Substitutions in a nanobody against a CopC domain

The target is a CopC domain-containing protein from Actinomycetota.

Target sequence: MRNLKVLLLAVGLLLSSNQIAFAHAELIKSFPVANSTLTKSPSFIQLEFGETLTTLRSKTVNSITILDSNSHKIATSKILVKKGIARVEIIDKLKLGRYSIKYRVVSADGHVLKSQFKFTLR

Starting nanobody and initial reference, numbered sequentially like the target: QVQLQESGGGLVQAGGSLRLSCAASGSISHGDTGTWYRQAPGKQREWVATMINGRIHFYASSVEGRFTLSRDNAKNTVYLQMNSLKPEDTAVYYCNLGNKQDRYWGQGTQVTVSS

Modelled complex:
């Protein structure tokens, strides 16, 4: 009875999946949701990632920027980072319109994720 | 129909302490965020501190180590304990409670720190 080859294949697959898990610093969830339409001004932008973000020199390496339709920056808090969460508080109520959220975050293992999305407030 | 009342402000000497309260009427949903802002005369409003779910706390660099957030869920109240106060902390302090878009604003409470 020679089941050792099947066992070694199963172990090999598990080891391979561990390496793939290390590479996953992806955006899991956002508020606002990308391309969504809101009817009330958001109080914050929150991004949740699949792995821990670096807090070392966080204000230098991590950012969330909100731009209005004229590409003017919206006033926010400093970026707030803990575990897999990156967040900014929005200082003032937003005017109706379309907004872009640009972000750059660095995972604890050094993976950089830079992307953007939009939402509408009407 | 949710209303916020800030309280606990006053006049204090530099190095002193105050505890601000932000009480809400009505119900506040799970995952409530408590946020404090301040505005000094002639300056823009600035963020001070944020508490998420009563557990995760963030502070502006200017107040970190001196200010502490806490929450009493039974009273629908968020507190800002302010220690080692400096004249630069003089401002009207505003709280905001809300989960996401249900932002509620109070009238503010004056804090004056004399040298």
């Amino acid at each position: 009875m020679r089941n050792l080859k099947v066992l070694l294949l199963a172990v090999g697959l598990l080891l391979s999946s561990n390496q793939i898990a290390f590479a996953h610093a992806e955006l899991i969830k956002s508020f606002p949701v990308a391309n969504s339409t809101l009817t009330k001004s958001p109080s914050f932008i929150q991004l949740e990632f699949g792995e821990t973000l670096t807090t070392l020199r966080s204000k230098t390496v991590n950012s969330i920027t909100i731009l209005d339709s004229n590409s003017h920056k919206i006033a926010t808090s400093k970026i707030l980072v803990k575990k897999g969460i990156a967040r900014v508080e929005i200082i003032d109520k937003l005017k109706l319109g379309r907004y872009s959220i640009k972000y750059r975050v660095v995972s604890a293992d050094g993976h950089v994720l830079k992307s953007q999305f939009k939402f509408t407030l009407r | 129909q949710v209303q916020l009342q800030e309280s606990g402000g006053g006049l204090v000497q530099a190095g002193g302490s105050l505890r601000l309260s932000c009480a809400a009427s009505g119900s506040i949903s799970h995952g409530d965020t408590g946020t404090w802002y301040r505005q000094a005369p002639g300056k823009q409003r600035e963020w001070v501190a944020t508490m998420i779910n009563g557990r995760i706390h963030f502070y502006a660099s200017s107040v970190e180590g001196r200010f502490t957030l806490s929450r009493d869920n039974a009273k629908n109240t968020v507190y800002l304990q302010m220690n080692s106060l400096k004249p630069e902390d003089t401002a009207v302090y505003y709280c905001n409670l809300g989960n996401k878009q249900d932002r509620y604003w109070g009238q503010g409470t004056q804090v004056t720190v004399s040298s």

All structures and changes in binding described here are computed predictions, not laboratory measurements.

The first step combines Y59N in CDR2 with D102S in CDR3. Y59 hydrogen-bonds through its backbone to target K78, while D102 grazes target K40. Predicted affinity is much lower, and the model cannot place the variant reliably. Serine gives up a negative charge near a lysine, which may matter, but the two effects cannot be separated.

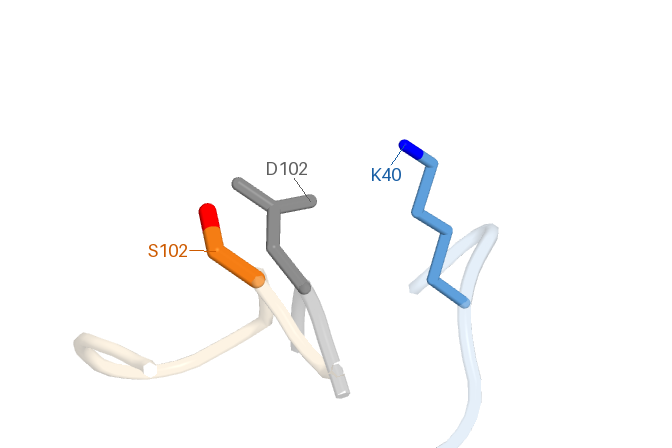
D102S beside target K40, with the old side chain in gray, the new one in orange and target residues in blue. Only one of the repeated predictions is pictured each time, with dashes for its possible hydrogen bonds; the text counts only contacts that most of the models share.

The next step pairs T50I with D102E. T50, in CDR2, lies against target E89 and hydrogen-bonds to it, and D102 sits at the edge of target K40. The variant is expected to be a far weaker binder. Its position on the target is uncertain. Isoleucine adds bulk and lacks threonine's hydroxyl, so it plausibly makes a poor neighbor for a carboxylate.

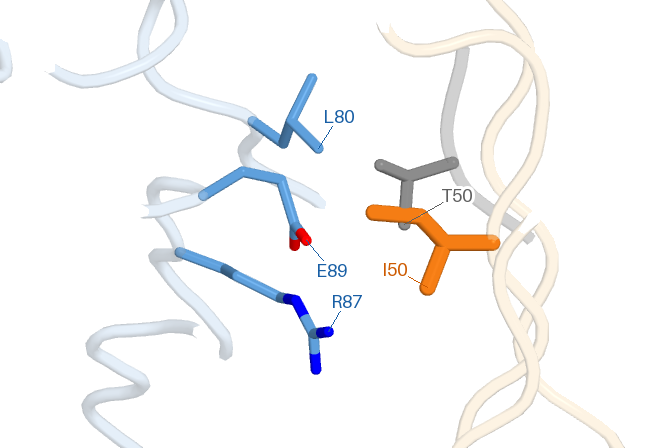
T50I with target L80, R87 and E89.

F58Y and Q101G follow. F58, in CDR2, rests on target L80, V81 and K82, and Q101, in CDR3, on target F31, L38 and K40. Together they are predicted to diminish binding sharply. Y58 keeps only L80, and G101 trades the glutamine's packing for a backbone-to-backbone hydrogen bond with target S43. That bond apparently cannot repay the surface lost at both sites.

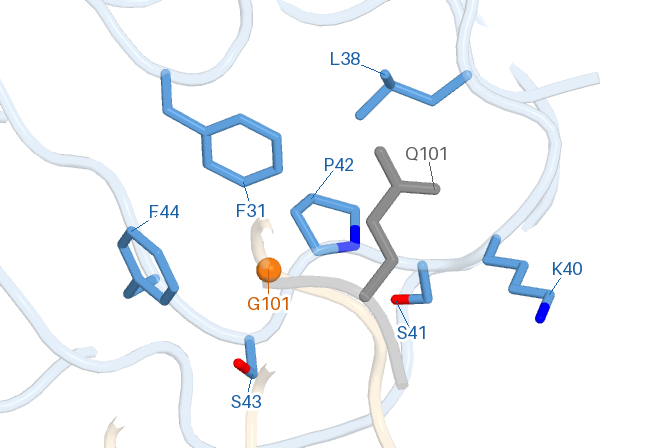
Q101G with target F31, L38, K40 and S43.

Another step makes T50I, I56V, Y59R and N99Y. In the reference, T50 bonds to target E89, I56 leans on target K82, the Y59 backbone binds target K78, and N99 brushes target F44. By the model, this variant is much less likely to bind. No dependable complex emerges. T50I is again a suspect, although so many simultaneous changes leave the cause open.

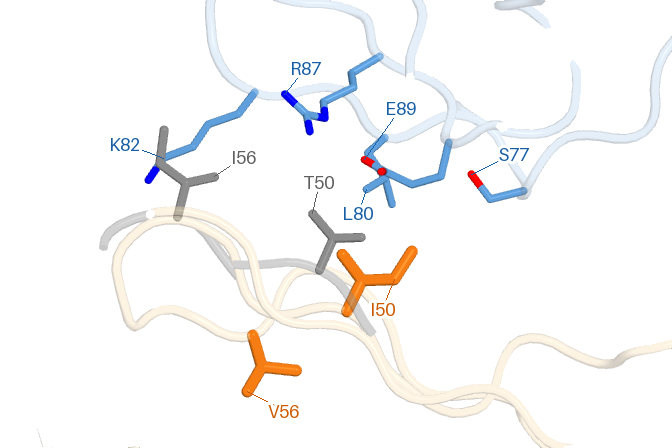
T50I and I56V with target L80, K82, R87 and E89.

T50V, F58S and Y59F are then combined with R103D. The original CDR2 residues meet target E89, the L80–K82 strand and K78, respectively. R103, in CDR3, lies on target S43 and hydrogen-bonds to the backbone of target S43 and I90. The design scores far below the reference in predicted binding and has no clear orientation. Losing a hydroxyl, an aromatic ring and a guanidinium group together probably strips away too much of the interface.

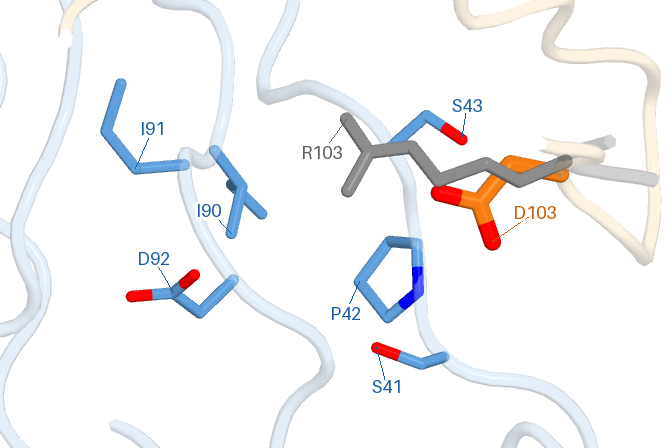
R103D, laid onto the reference pose, with target S43, I90 and I91.

I52R and I56V alter two CDR2 isoleucines, which touch target R87 and K82, respectively. Predicted affinity falls steeply, and the binding geometry is unresolved. An arginine at 52 would bring positive charge up against the target's own arginine, so repulsion is a reasonable explanation, though the shorter valine may contribute.

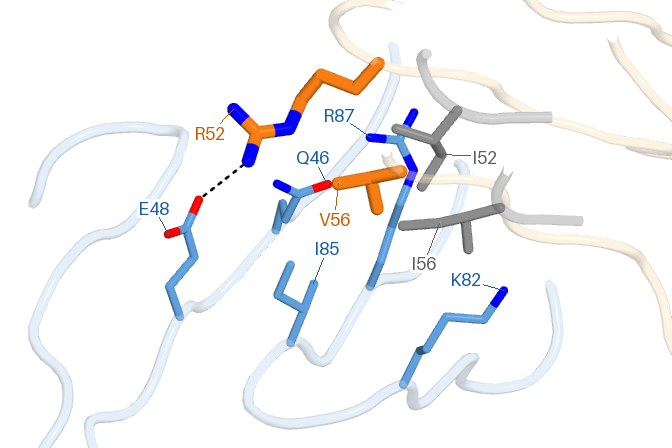
I52R and I56V with target K82, I85 and R87.

The following step joins G34A in CDR1 to K100I, Q101G and R103D. G34 has no lasting target contact. K100 lies across target F31 and F44, Q101 covers target F31, L38 and K40, and R103 binds the target backbone at S43 and I90. A far weaker binder is expected. The model settles on no arrangement, perhaps because most of the side chains that anchor CDR3 change at once.

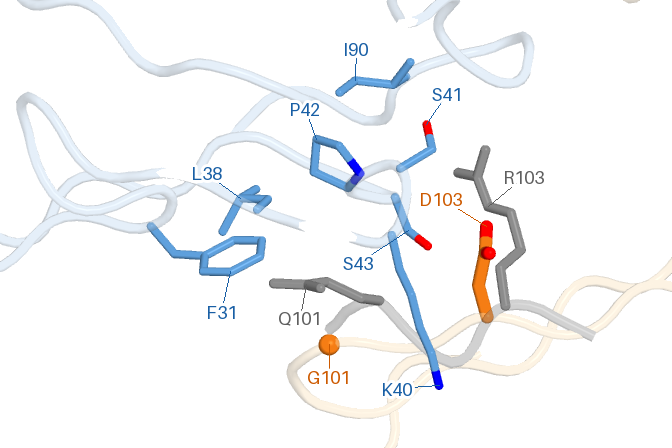
R103D and Q101G, laid onto the reference pose, with target F31, K40, S43 and I90.

T50R is tested alone, replacing the threonine that packs and hydrogen-bonds against target E89. It is predicted to diminish binding greatly, and no trustworthy complex forms. Arginine might seem a natural partner for glutamate, but this position lies in the middle of the interface, with target R87 also nearby. The likely lesson is that a complementary charge is of little use where there is no room for it.

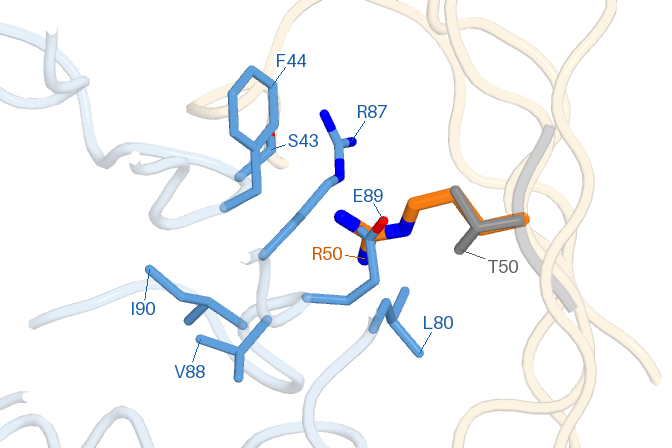
T50R, laid onto the reference pose, with target L80, R87 and E89.

Q101L changes only the glutamine that lies on target F31, L38 and K40. Predicted affinity is essentially unchanged, and the reference is retained. Leucine touches the same target residues. This suggests that the site uses the side chain's bulk and has no particular need for its amide.

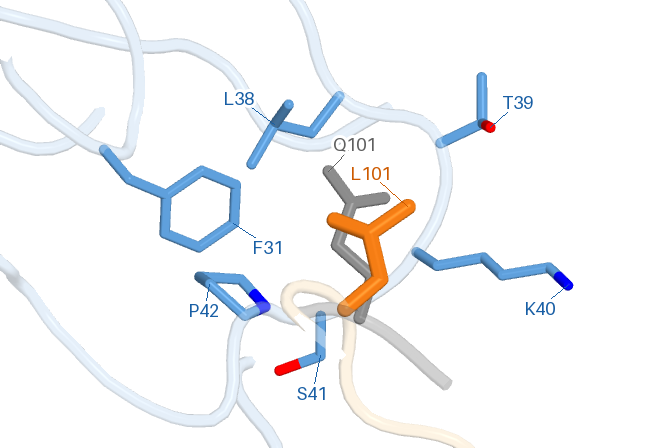
Q101L with target F31, L38 and K40.

F58S and Y59Q replace neighboring aromatic residues, the first covering target L80, V81 and K82, the second bonded by its backbone to target K78. The pair is much less likely to bind, by the model, which gives no firm placement. Serine is probably too small to cover that strand. Glutamine could still make the backbone bond, so the contacts do not explain any cost at 59.

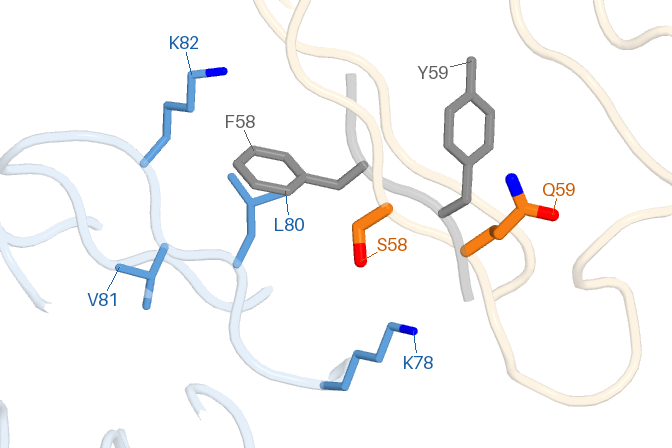
F58S and Y59Q with target K78, L80, V81 and K82.

R103D now appears on its own, replacing the arginine that reaches the backbone of target S43 and I90. Predicted affinity is lower. D103 hydrogen-bonds to target S43, and the nanobody shifts. Its framework residue Y37 leaves target I90 and I91 to pack and bond with E89, while its T35 moves from target E89 to a hydrogen bond with R87. Aspartate is short and cannot donate hydrogen bonds to backbone carbonyls, so the arginine probably helps hold the original alignment.

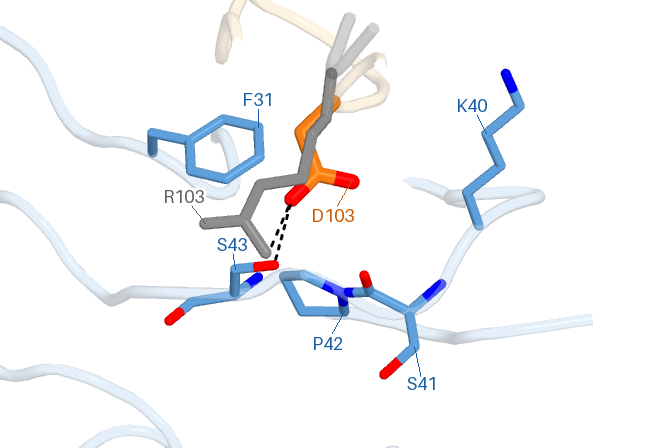
R103D, with the old nanobody laid onto the new pose, beside target K40, P42 and S43.

I52E puts an acid in place of the isoleucine resting on target R87. The variant is expected to be a much weaker binder, with no well-defined position on the target. A salt bridge looks possible on paper, yet both charges have now fared badly at 52. The position seems to need nonpolar contact with the arginine side chain.

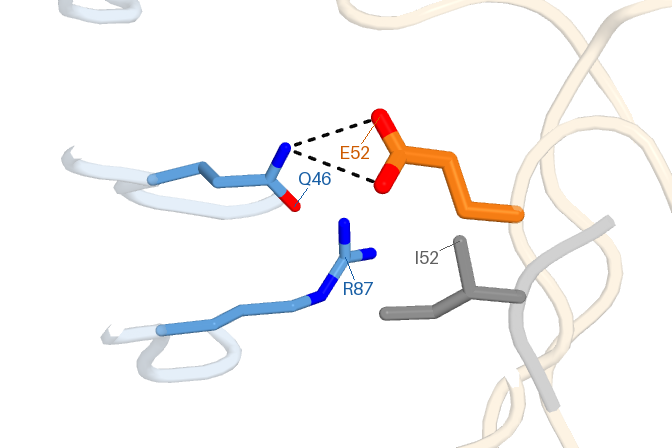
I52E with target Q46 and R87.

Y59K and N99R introduce positive charges where the nanobody has a backbone bond to target K78 and a glancing contact with target F44. In predicted binding, the result scores far below the reference, and its docking is uncertain. The old contacts say little about why, although added cations may sit poorly against a surface rich in lysine and arginine.

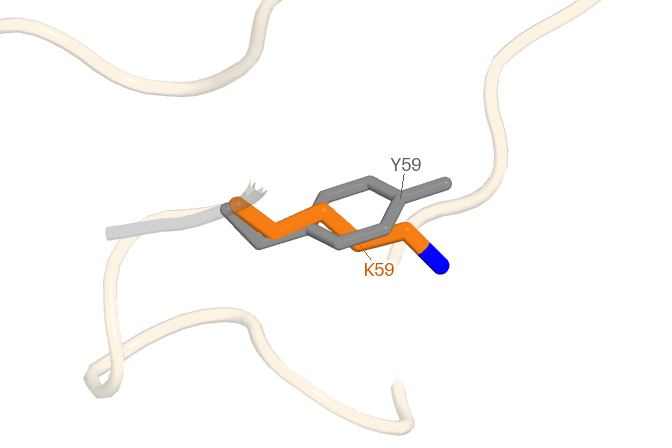
The Y59K substitution, with no target residue near enough to be drawn.

I52L is next paired with D102E. I52 rests on target R87, and D102 only just reaches target K40. The combination is predicted to boost binding and becomes the reference. L52 preserves the nonpolar contact with R87, while E102 forms a salt bridge with K40, presumably helped by its extra methylene. Neither substitution is isolated, but the result points to T50I as the likelier liability in the earlier pairing with D102E.

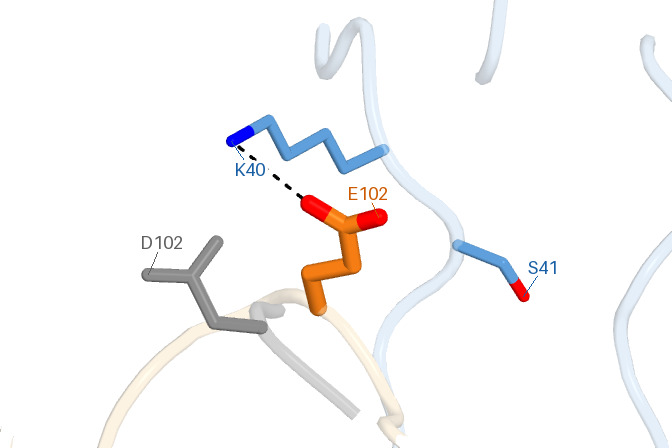
D102E with target K40 and S41.

On this background, I56D replaces the isoleucine that leans on target K82. Predicted affinity is higher, and D56 is carried forward with L52 and E102. The aspartate still packs against K82 and adds a salt bridge to it. Unlike position 52, this site can apparently place a carboxylate within reach of the neighboring positive charge without giving up contact.

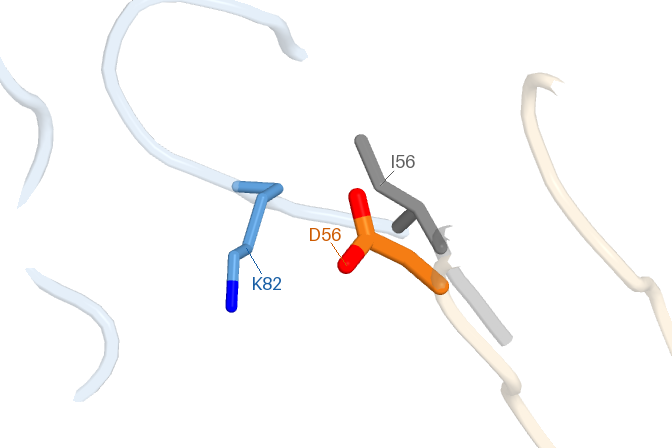
I56D with target K82.

D56N and F58L come next. D56 is paired with target K82, and F58 now lies on target L80 and V81. The model makes this variant far less likely to bind and cannot orient it with confidence. Asparagine keeps aspartate's shape but not its charge, and leucine lacks the flat ring, so both contacts with this strand may suffer.

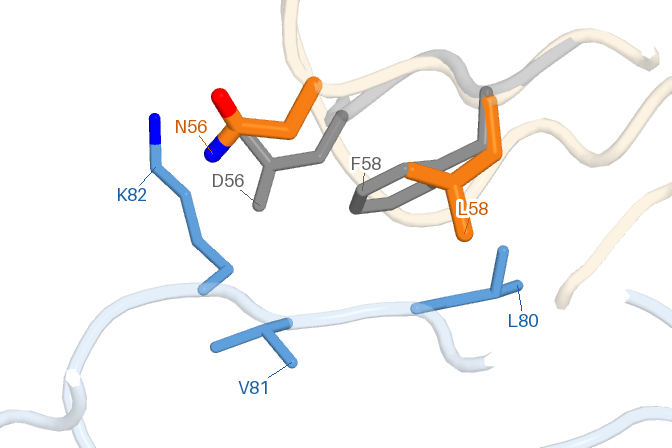
F58L and D56N, laid onto the reference pose, with target L80, V81 and K82.

A further step combines D56M, F58Y, K100E and E102D. Beforehand, D56 bridges to target K82, F58 covers target L80 and V81, K100 skims target S43 and F44, and E102 lies against target K40. Predicted affinity is much lower. M56 touches K82 without a salt bridge, Y58 keeps only L80, and nanobody T35 loses target E89. E100 makes only faint contacts with target F31, S43 and F44. D102 does form a salt bridge with K40, so the extra length of glutamate is not essential for that pairing. The losses in CDR2 are plausible causes, though the charge reversal at 100 may share the blame.

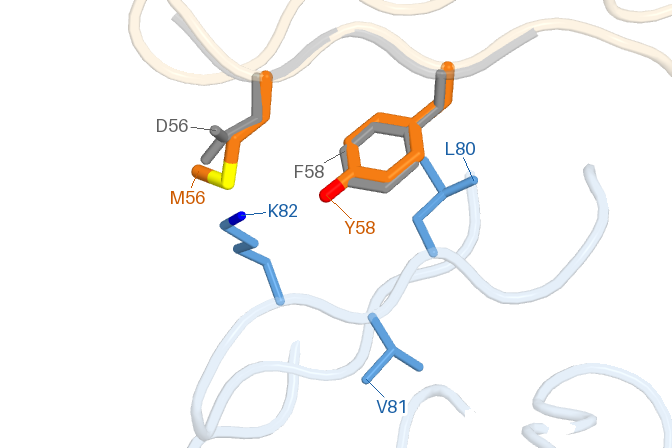
F58Y and D56M with target L80, V81 and K82.

D56K, F58L, Y59F and K100R are then made together. The outgoing residues supply, in order, the salt bridge to target K82, packing on target L80 and V81, the backbone bond to target K78, and light contact with target S43 and F44. A much weaker binder is expected, and no reliable complex is obtained. Lysine at 56 would turn attraction to K82 into repulsion, a likely contributor among several.

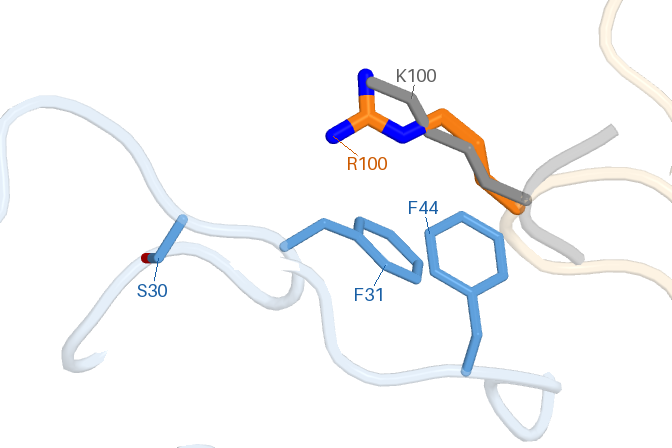
K100R with target S30, F31 and F44.

Another step brings in H30S in CDR1, G54P and H57I in CDR2, and G98H in CDR3. None of the original residues is in sustained contact with the target. The set is predicted to boost binding and becomes the reference. S30, P54 and I57 still make no steady contact, but H98 packs against target S43 and F44 and hydrogen-bonds to target R87 and E89.

Elsewhere, nanobody T33 gains a hydrogen bond to target R87, W47 gains packing on target I91, and R103 bonds to the I91 backbone. Nanobody T35 loses its contact with target E89, and T50 loses its hydrogen bond there. Histidine can both donate and accept hydrogen bonds and plausibly fills a space left by glycine, but the other substitutions may help by shaping the loops, so it cannot take sole credit.

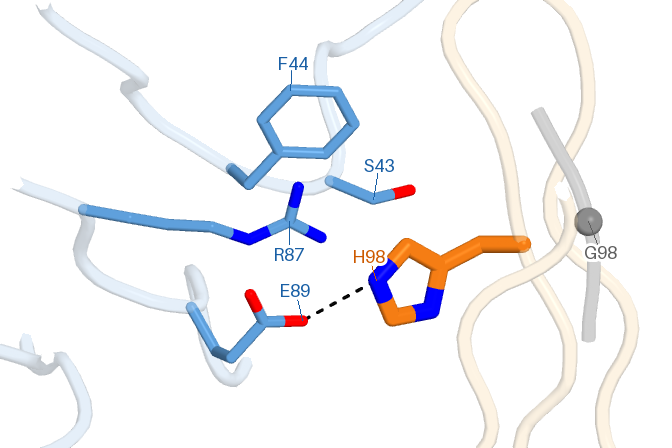
G98H with target S43, F44, R87 and E89.

This design is the best overall. It carries H30S, I52L, G54P, I56D, H57I, G98H and D102E, has a confidently modelled interface, and is expected to be a far stronger binder than the starting nanobody.

Final sequence: QVQLQESGGGLVQAGGSLRLSCAASGSISSGDTGTWYRQAPGKQREWVATMLNPRDIFYASSVEGRFTLSRDNAKNTVYLQMNSLKPEDTAVYYCNLHNKQERYWGQGTQVTVSS

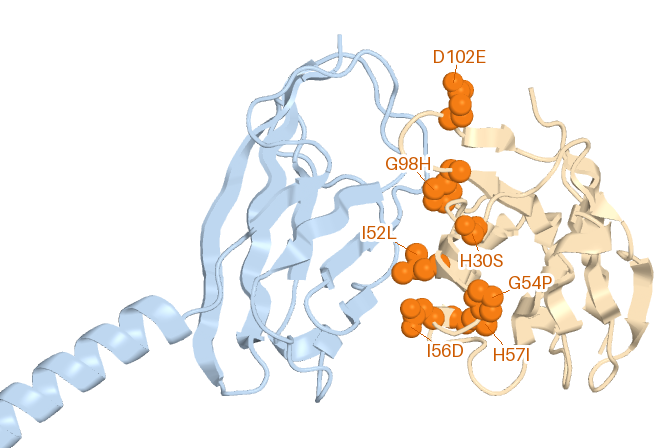
The final complex, with the target in pale blue, the nanobody in pale orange and the substituted side chains as orange spheres.

The predictions favor a binder that covers the target's strands around L80, R87 and E89 and meets the flanking lysines with acids. At the center, they favor a compact threonine at nanobody position 50 against target L80 and E89, and a nonpolar leucine or isoleucine at 52 against target R87. The best design adds a histidine at 98 that links R87 and E89. Toward the edges, D56 pairs with target K82 and E102 with target K40, with the gain at 56 the more firmly established.

Large side chains supply much of the rest. Nanobody F58 covers target L80, and K100 lies on target F31 and F44, while glutamine or leucine serves at 101. Framework residues Y37, R45 and W47 gather around target I91, with R45 also pairing with target D92 and W47 extending over S77, K78, L80 and E89. R103 supplies long-reaching donors to the target backbone at I90 and I91.

The predictions argue against arginine at 50, a charged residue at 52 and aspartate at 103. They also favor keeping the acid at 56 and the aromatic residues F58 and Y59, although these were only ever replaced alongside other changes. On this target, an opposite charge appears to help when it preserves the packing already in place.